Q: The target is a protein containing a transposase IS30-like helix-turn-helix domain. Its sequence is: MVKKLTLEDRRKIEQMWKDNASPLKIAAELGISQCTVYTELKRGQETDERTGEMVLDHNFRPEYKAERGEKTYQSNLRKRGRRPKAAPSMKGA

The starting design is an 89-residue minibinder: HSMSEEEIEELLREAERVLEDPEMPLRERLRRLVRLYRALEALDEELRGSRLSYFIERVREAMRRIMRFLWTHGVHDIEVFEEMEAAAQ

A model of the two together, with the target as the first chain:
Amino acid sequence: MVKKLTLEDRRKIEQMWKDNASPLKIAAELGISQCTVYTELKRGQETDERTGEMVLDHNFRPEYKAERGEKTYQSNLRKRGRRPKAAPSMKGA
Amino acid sequence: HSMSEEEIEELLREAERVLEDPEMPLRERLRRLVRLYRALEALDEELRGSRLSYFIERVREAMRRIMRFLWTHGVHDIEVFEEMEAAAQ
Repeated sequence: MVKKLTLEDRRKIEQMWKDNASPLKIAAELGISQCTVYTELKRGQETDERTGEMVLDHNFRPEYKAERGEKTYQSNLRKRGRRPKAAPSMKGA
Repeated sequence: HSMSEEEIEELLREAERVLEDPEMPLRERLRRLVRLYRALEALDEELRGSRLSYFIERVREAMRRIMRFLWTHGVHDIEVFEEMEAAAQ
């Protein structure tokens, strides 16, 4: 399994999405979870600057752009800080 | 043997009604919207090249509104939703 999506992975997602692949098929192709695919698809969504609504593609699904997904991911890393505290091994247990 | 203008208008009104009804439980809204999306999808195909083509943009706008609603509420794959609903019956 890929621990971290690369830009190349994101471009593969973009191509499959344009070809109307389901999130399940994308997950299987990349060897990642559907949750990871859904989260990435949200990162790469384009918003119409006039209306504030998501831009849809010709398949009536939110358009996904690999470069936007990468940019959003990197932006989110900067917001979370550089040195996480020693996180518990169990989340919110 | 295609839908009449009145039938198309009723379908569009029903879509708007479900999209804008804050009192309808969310699961019921999602179920109805997925069925409406499939009906509108079929209608979009039927209307292409017909003399009723002026409905096409209204049909597609309804489809977009439905898809945005579905996506906002966690329905990211209509086929998966339909399969889960069928299995629950």

Where on the target does it sit?

A: Its third helix and the following loop lie against a site made of target helices, including W17, P23, Y38 and L41, and target loop residues, including E53, M54, L56, F60, R61 and P62. Every structure and every effect on binding here is computed, not measured. Each step edits the parent, meaning the best design so far.

Q: The first step makes R60I and R68K. Binder R60 touches target F60, while binder R68 lies against target E53, M54 and L56, with a salt bridge to E53 and a hydrogen bond to the M54 backbone. Is the interaction likely to be reinforced?

A: No, it is predicted to be badly undermined. The variant has no reliable placement on the target. Lysine keeps the charge but may not reproduce arginine's hydrogen bonding, though either edit could be responsible.

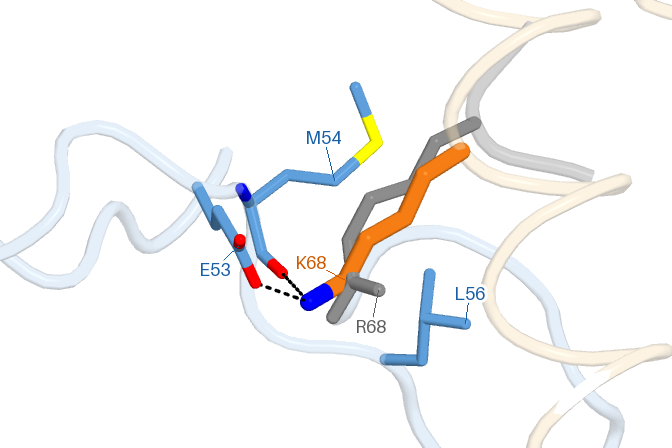
R68K beside target E53, M54 and L56, with the old side chain gray, the new one orange and target residues blue. Only one of the repeated predictions is pictured each time, with dashes for its possible hydrogen bonds; the discussion ignores those that don't recur across predictions.

Q: Binder R64 touches target L56 and F60, and H76, in the binder's loop, touches target Y38. Is binding preserved with R64F and H76L?

A: No, it is predicted to fall sharply. No clear binding arrangement emerges, and the two edits' effects cannot be separated.

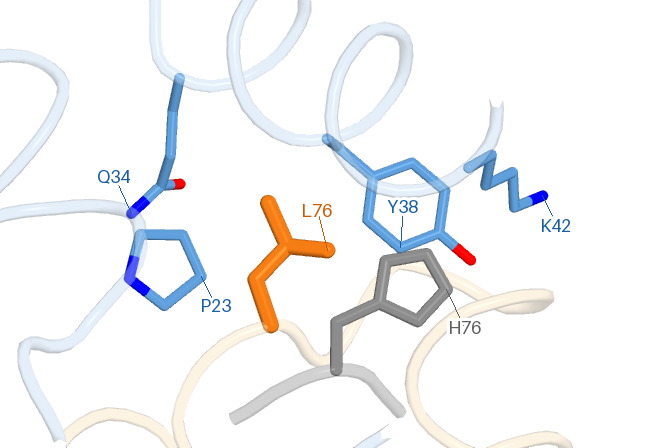
H76L with target P23, Q34, Y38 and K42.

Q: Y37, on the binder's second helix, rests on target F60. What would you expect Y37I to do to binding strength, if anything?

A: Probably nothing, by prediction, and the parent stays. I37 makes no consistent target contact, and binder W71 and D77 lose their contacts with target L41 and P23, respectively. The tyrosine appears dispensable.

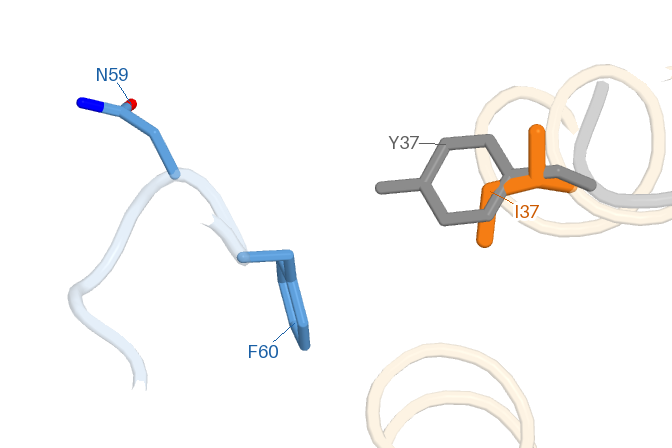
Y37I near target N59 and F60.

Q: Binder loop residue D77 touches target P23. Does D77L show enhanced affinity over the parent?

A: No, predicted affinity is greatly diminished, and the binder's position becomes uncertain. Leucine is similar in shape but nonpolar, so this spot may need aspartate's charge or hydrogen bonding.

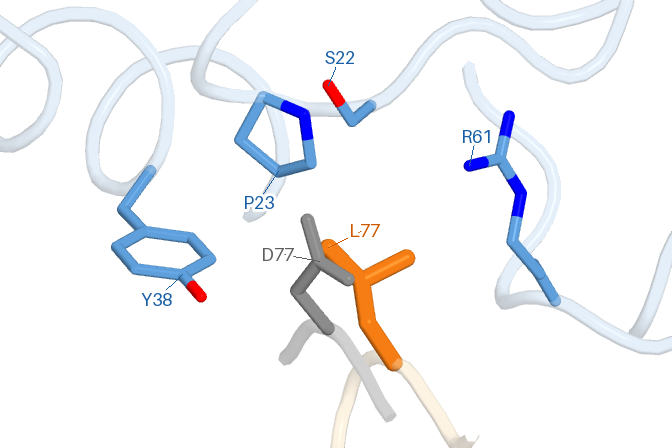
D77L with target S22, P23, Y38 and R61.

Q: M67, on the binder's third helix, lies against target F60 and R61. Is M67R a tighter or a looser binder than the parent?

A: Looser, by prediction, with no dependable pose. A long, positive side chain may be unwelcome beside the target's own R61.

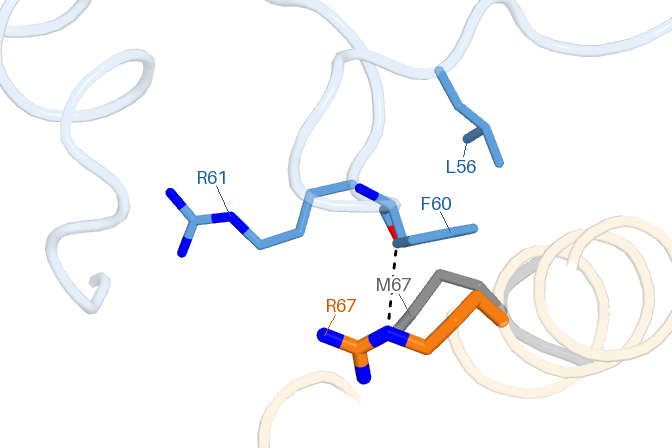
M67R beside target L56, F60 and R61.

Q: M67H changes that same methionine, and W71Y changes a binder tryptophan touching target W17, L41, M54 and P62. Is the pair likely to reinforce the interaction?

A: No, the pair is expected to undermine it severely, and the new contacts cannot be read with confidence. Tyrosine may cover that hydrophobic patch less fully than tryptophan, but M67H could also contribute.

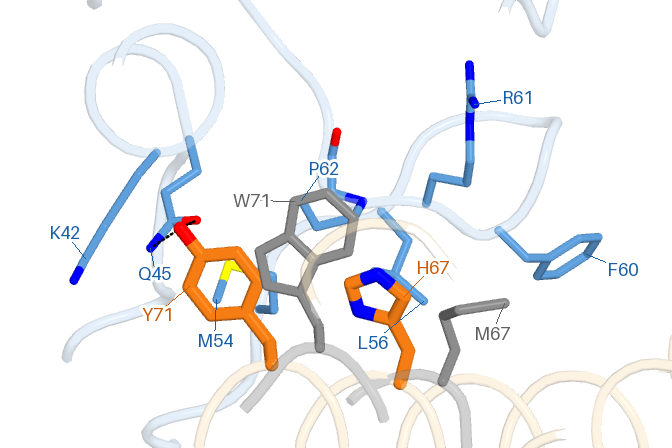
W71Y and M67H with target M54, F60, R61 and P62.

Q: Binder H76 touches target Y38. Is binding preserved in the H76F variant?

A: Preserved and improved, according to the prediction, so this becomes the parent. F76 keeps the contact with Y38 and also reaches target K42. Its nonpolar ring probably suits both the tyrosine ring and the hydrocarbon part of the lysine.

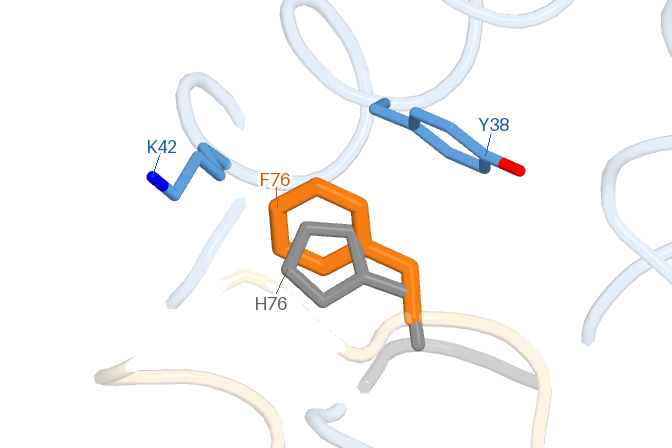
H76F beside target Y38 and K42.

Q: In this parent, binder M67 touches target R61, and binder T72 just grazes target M54. What do you expect M67L with T72F to do to binding?

A: Probably weaken it a great deal, and no convincing complex is predicted. Branching at 67 or a bulky ring at 72 might crowd the interface, but neither is tested alone.

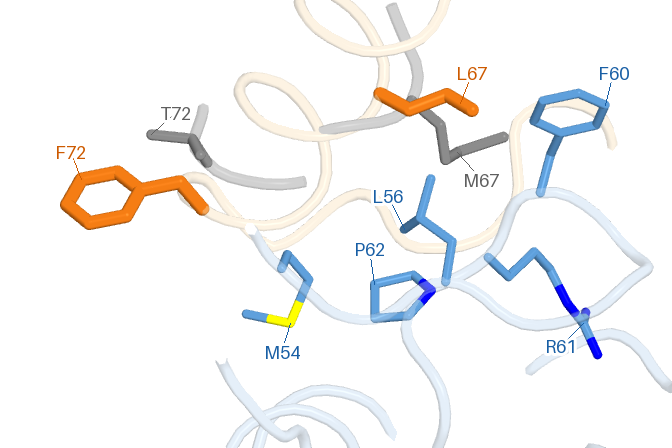
T72F and M67L with target M54, L56, F60, R61 and P62.

Q: Binder R68 still forms its salt bridge with target E53, and binder D77 still meets target P23. Does R68V with D77F enhance affinity?

A: No, computed affinity is much diminished, without a trustworthy pose. Valine cannot form the salt bridge, and position 77 again turns nonpolar, so both edits are plausible causes.

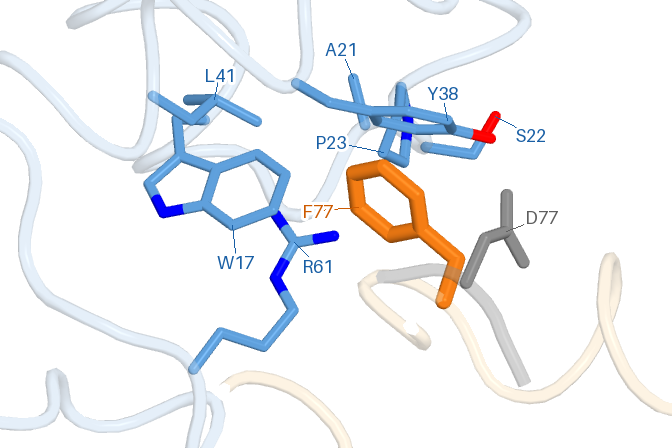
D77F, laid onto the parent's pose, with target S22, P23, Y38 and R61.

Q: Binder R60 rests on target F60, and binder F76 on target Y38 and K42. With R60W and F76V, is the variant tighter or looser than the parent?

A: Much looser, as modelled. W60 still meets target F60, and V76 keeps Y38 but loses K42. Binder M67 and W71 gain contacts with target F60 and Q45, respectively, which do not compensate. Valine's shorter reach may be the cause, although R60W could share the blame.

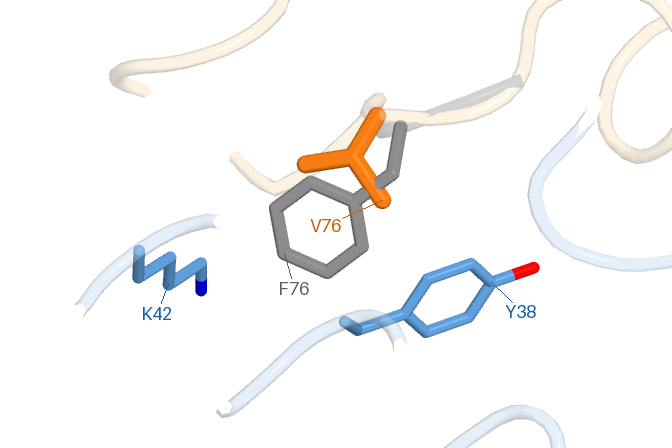
F76V beside target Y38 and K42.

Q: R64K alters the binder arginine on target L56 and F60, and R68L alters the one on target E53, M54 and L56. Is the interaction likely to be reinforced?

A: No, it is predicted to be heavily undermined, and the binder's placement is unresolved. Leucine offers neither of R68's polar interactions, which may explain the loss, though R64K's share is unknown.

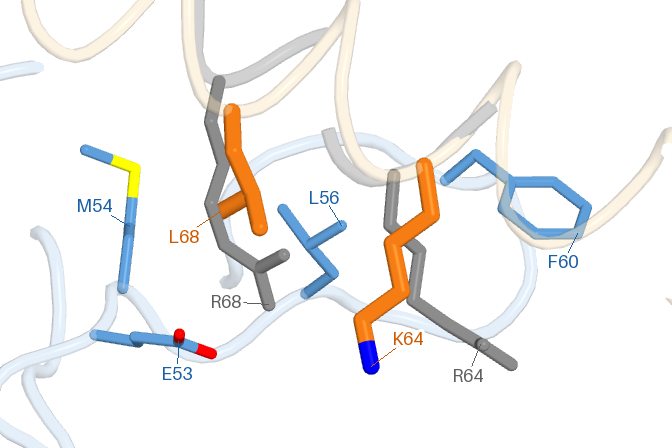
R68L and R64K with target E53, M54, L56 and F60.

Q: M63, on the binder's third helix, touches target F60, while binder R68 pairs with target E53. Is binding preserved with M63E and R68G?

A: No, predicted binding is drastically reduced, with no settled arrangement. Glutamate puts a charge beside an aromatic ring, while glycine removes the arginine side chain and tends to destabilize helices. Either could matter.

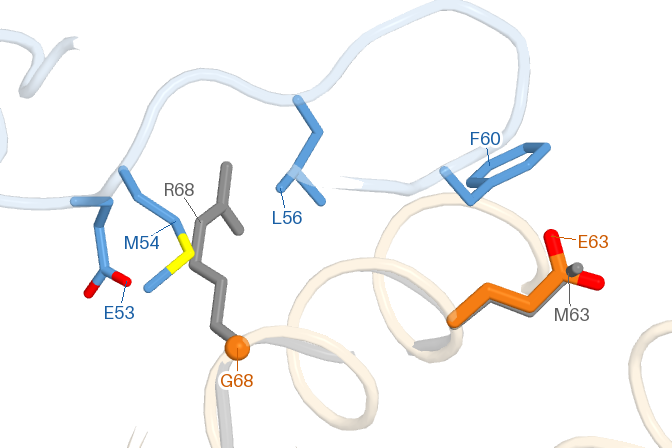
R68G and M63E, laid onto the parent's pose, with target E53, M54, L56 and F60.

Q: R68Y is a single edit to that arginine on target E53, M54 and L56. What would you expect it to do?

A: Probably weaken binding greatly, and the prediction cannot place the binder reliably. This isolates position 68: even a large side chain that can hydrogen bond does not substitute. Arginine's charge toward E53 and its bond to the M54 backbone are probably what count.

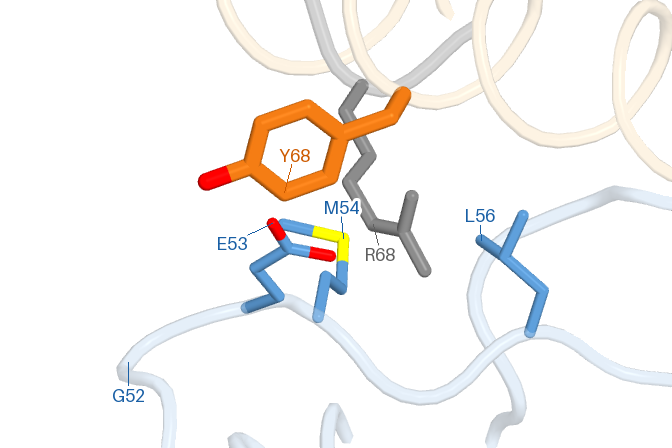
R68Y with target G52, E53, M54 and L56.

Q: Binder M67 touches target R61, and E79, on the binder's fourth helix, makes no lasting target contact. Does M67S with E79P show enhanced affinity over the parent?

A: Yes, predicted affinity is greatly enhanced, and both edits join H76F in the new parent. S67 forms a hydrogen bond to the backbone of target F60, while P79 remains off the interface. A small hydroxyl side chain may fit against this loop better than the larger ones tried. Proline might also help shape the start of the fourth helix, so neither edit alone gets the credit.

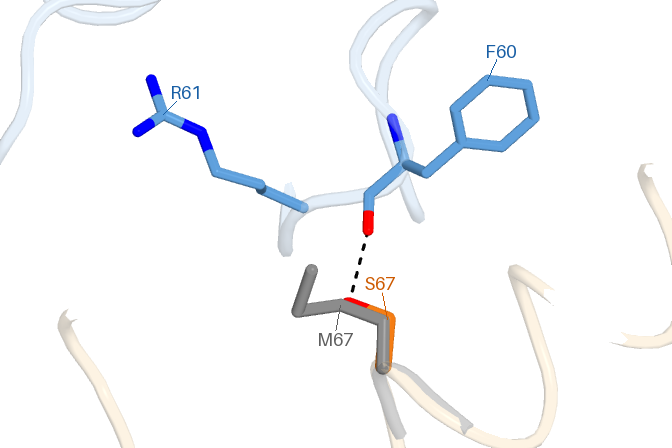
M67S beside target F60 and R61, with the old binder laid onto the new pose.

Q: G74, in the binder's loop, has no regular contact with the target. Is G74T a tighter or a looser binder than this parent?

A: Looser, as computed. T74 finds no stable contact either. Binder R68 gains packing against target M54, but binder W71 loses a hydrogen bond that it makes to target Q45 in the parent. Glycine may allow a loop shape that a branched residue disturbs.

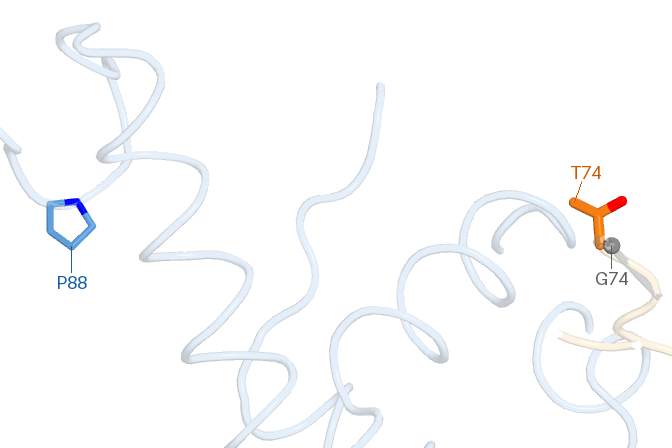
G74T with target P88.

Q: Binder F76 lies against target Y38 and K42. Is F76A likely to reinforce the interaction?

A: No, it is expected to undermine it. A76 keeps Y38 but loses K42, and the binder shifts, bringing its W71 against target Y38 and its R68 against target M54. A methyl group seems too small to span what the ring covers.

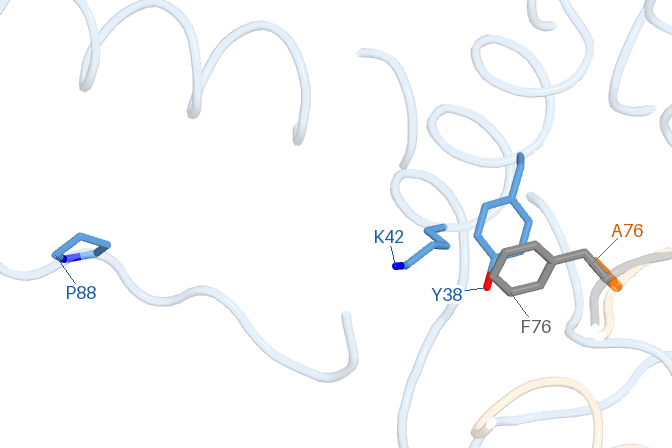
F76A with target Y38, K42 and P88.

Q: Binder M63 touches target F60, while binder loop residue V75 has no consistent partner on the target. Is binding preserved with M63W and V75Y?

A: No, it is much reduced in the prediction. W63 still meets target F60, and Y75 reaches target Y38 and K42, but the binder moves. Its W71 loses target L41 and the hydrogen bond to Q45, and its D77 loses target P23. The extra bulk at either position may displace more valuable contacts.

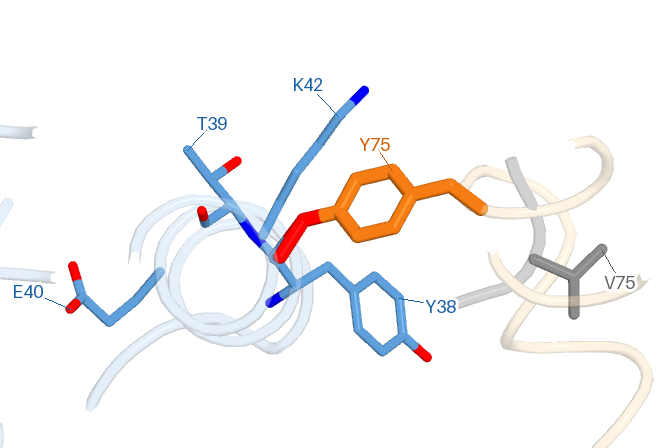
V75Y with target Y38, T39, E40 and K42, with the old binder laid onto the new pose.

Q: F76D also replaces the binder ring on target Y38 and K42. What would you expect it to do to binding strength?

A: The prediction is a large weakening. D76 touches Y38 but does not pair with K42, despite the opposite charge. Binder D77 loses its hydrogen bond to the backbone of target L24, though binder R68 gains packing on target M54. This spot seems to prefer a nonpolar ring, and neighbouring aspartates may also repel each other.

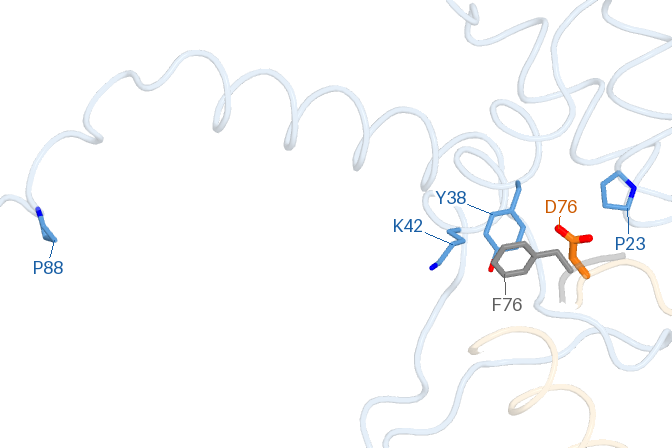
F76D with target P23, Y38, K42 and P88.

Q: Which design is the best overall?

A: The one carrying M67S, H76F and E79P. It is predicted to bind far better than the start, and its interface is modelled with confidence. Its sequence is: HSMSEEEIEELLREAERVLEDPEMPLRERLRRLVRLYRALEALDEELRGSRLSYFIERVREAMRRISRFLWTHGVFDIPVFEEMEAAAQ

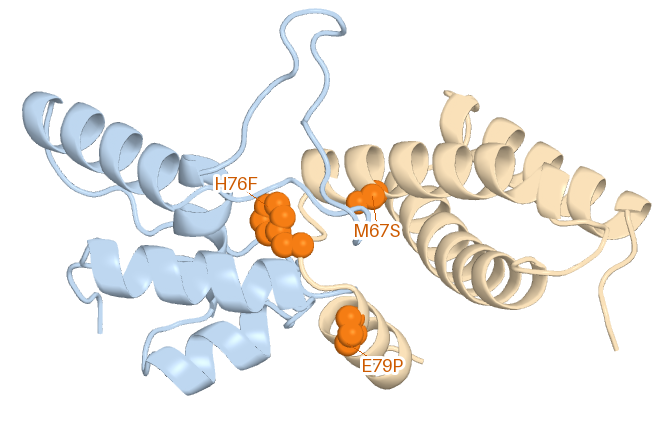
The final complex, with the target pale blue, the binder pale orange and the side chains that differ from the start as orange spheres.

Q: What does this target want from a binder?

A: The predictions favor arginine at binder position 68, pairing with target E53 and bonding to the M54 backbone; every variant that replaces it fares far worse. They favor keeping binder W71 on target W17, L41, M54 and P62, with its hydrogen bond to Q45. Binder R60, M63 and R64 gather around target F60, although neither they nor W71 are edited alone. Position 67 does best as a small serine bonding to the target F60 backbone, a result seen only together with proline at 79.

In the binder's loop, the predictions favor glycine at 74, phenylalanine at 76 across target Y38 and K42, and aspartate at 77 by target P23 and the L24 backbone. They argue against arginine at 67, small or acidic residues at 76, hydrophobic residues at 77, and bulky rings added together at 63 and 75.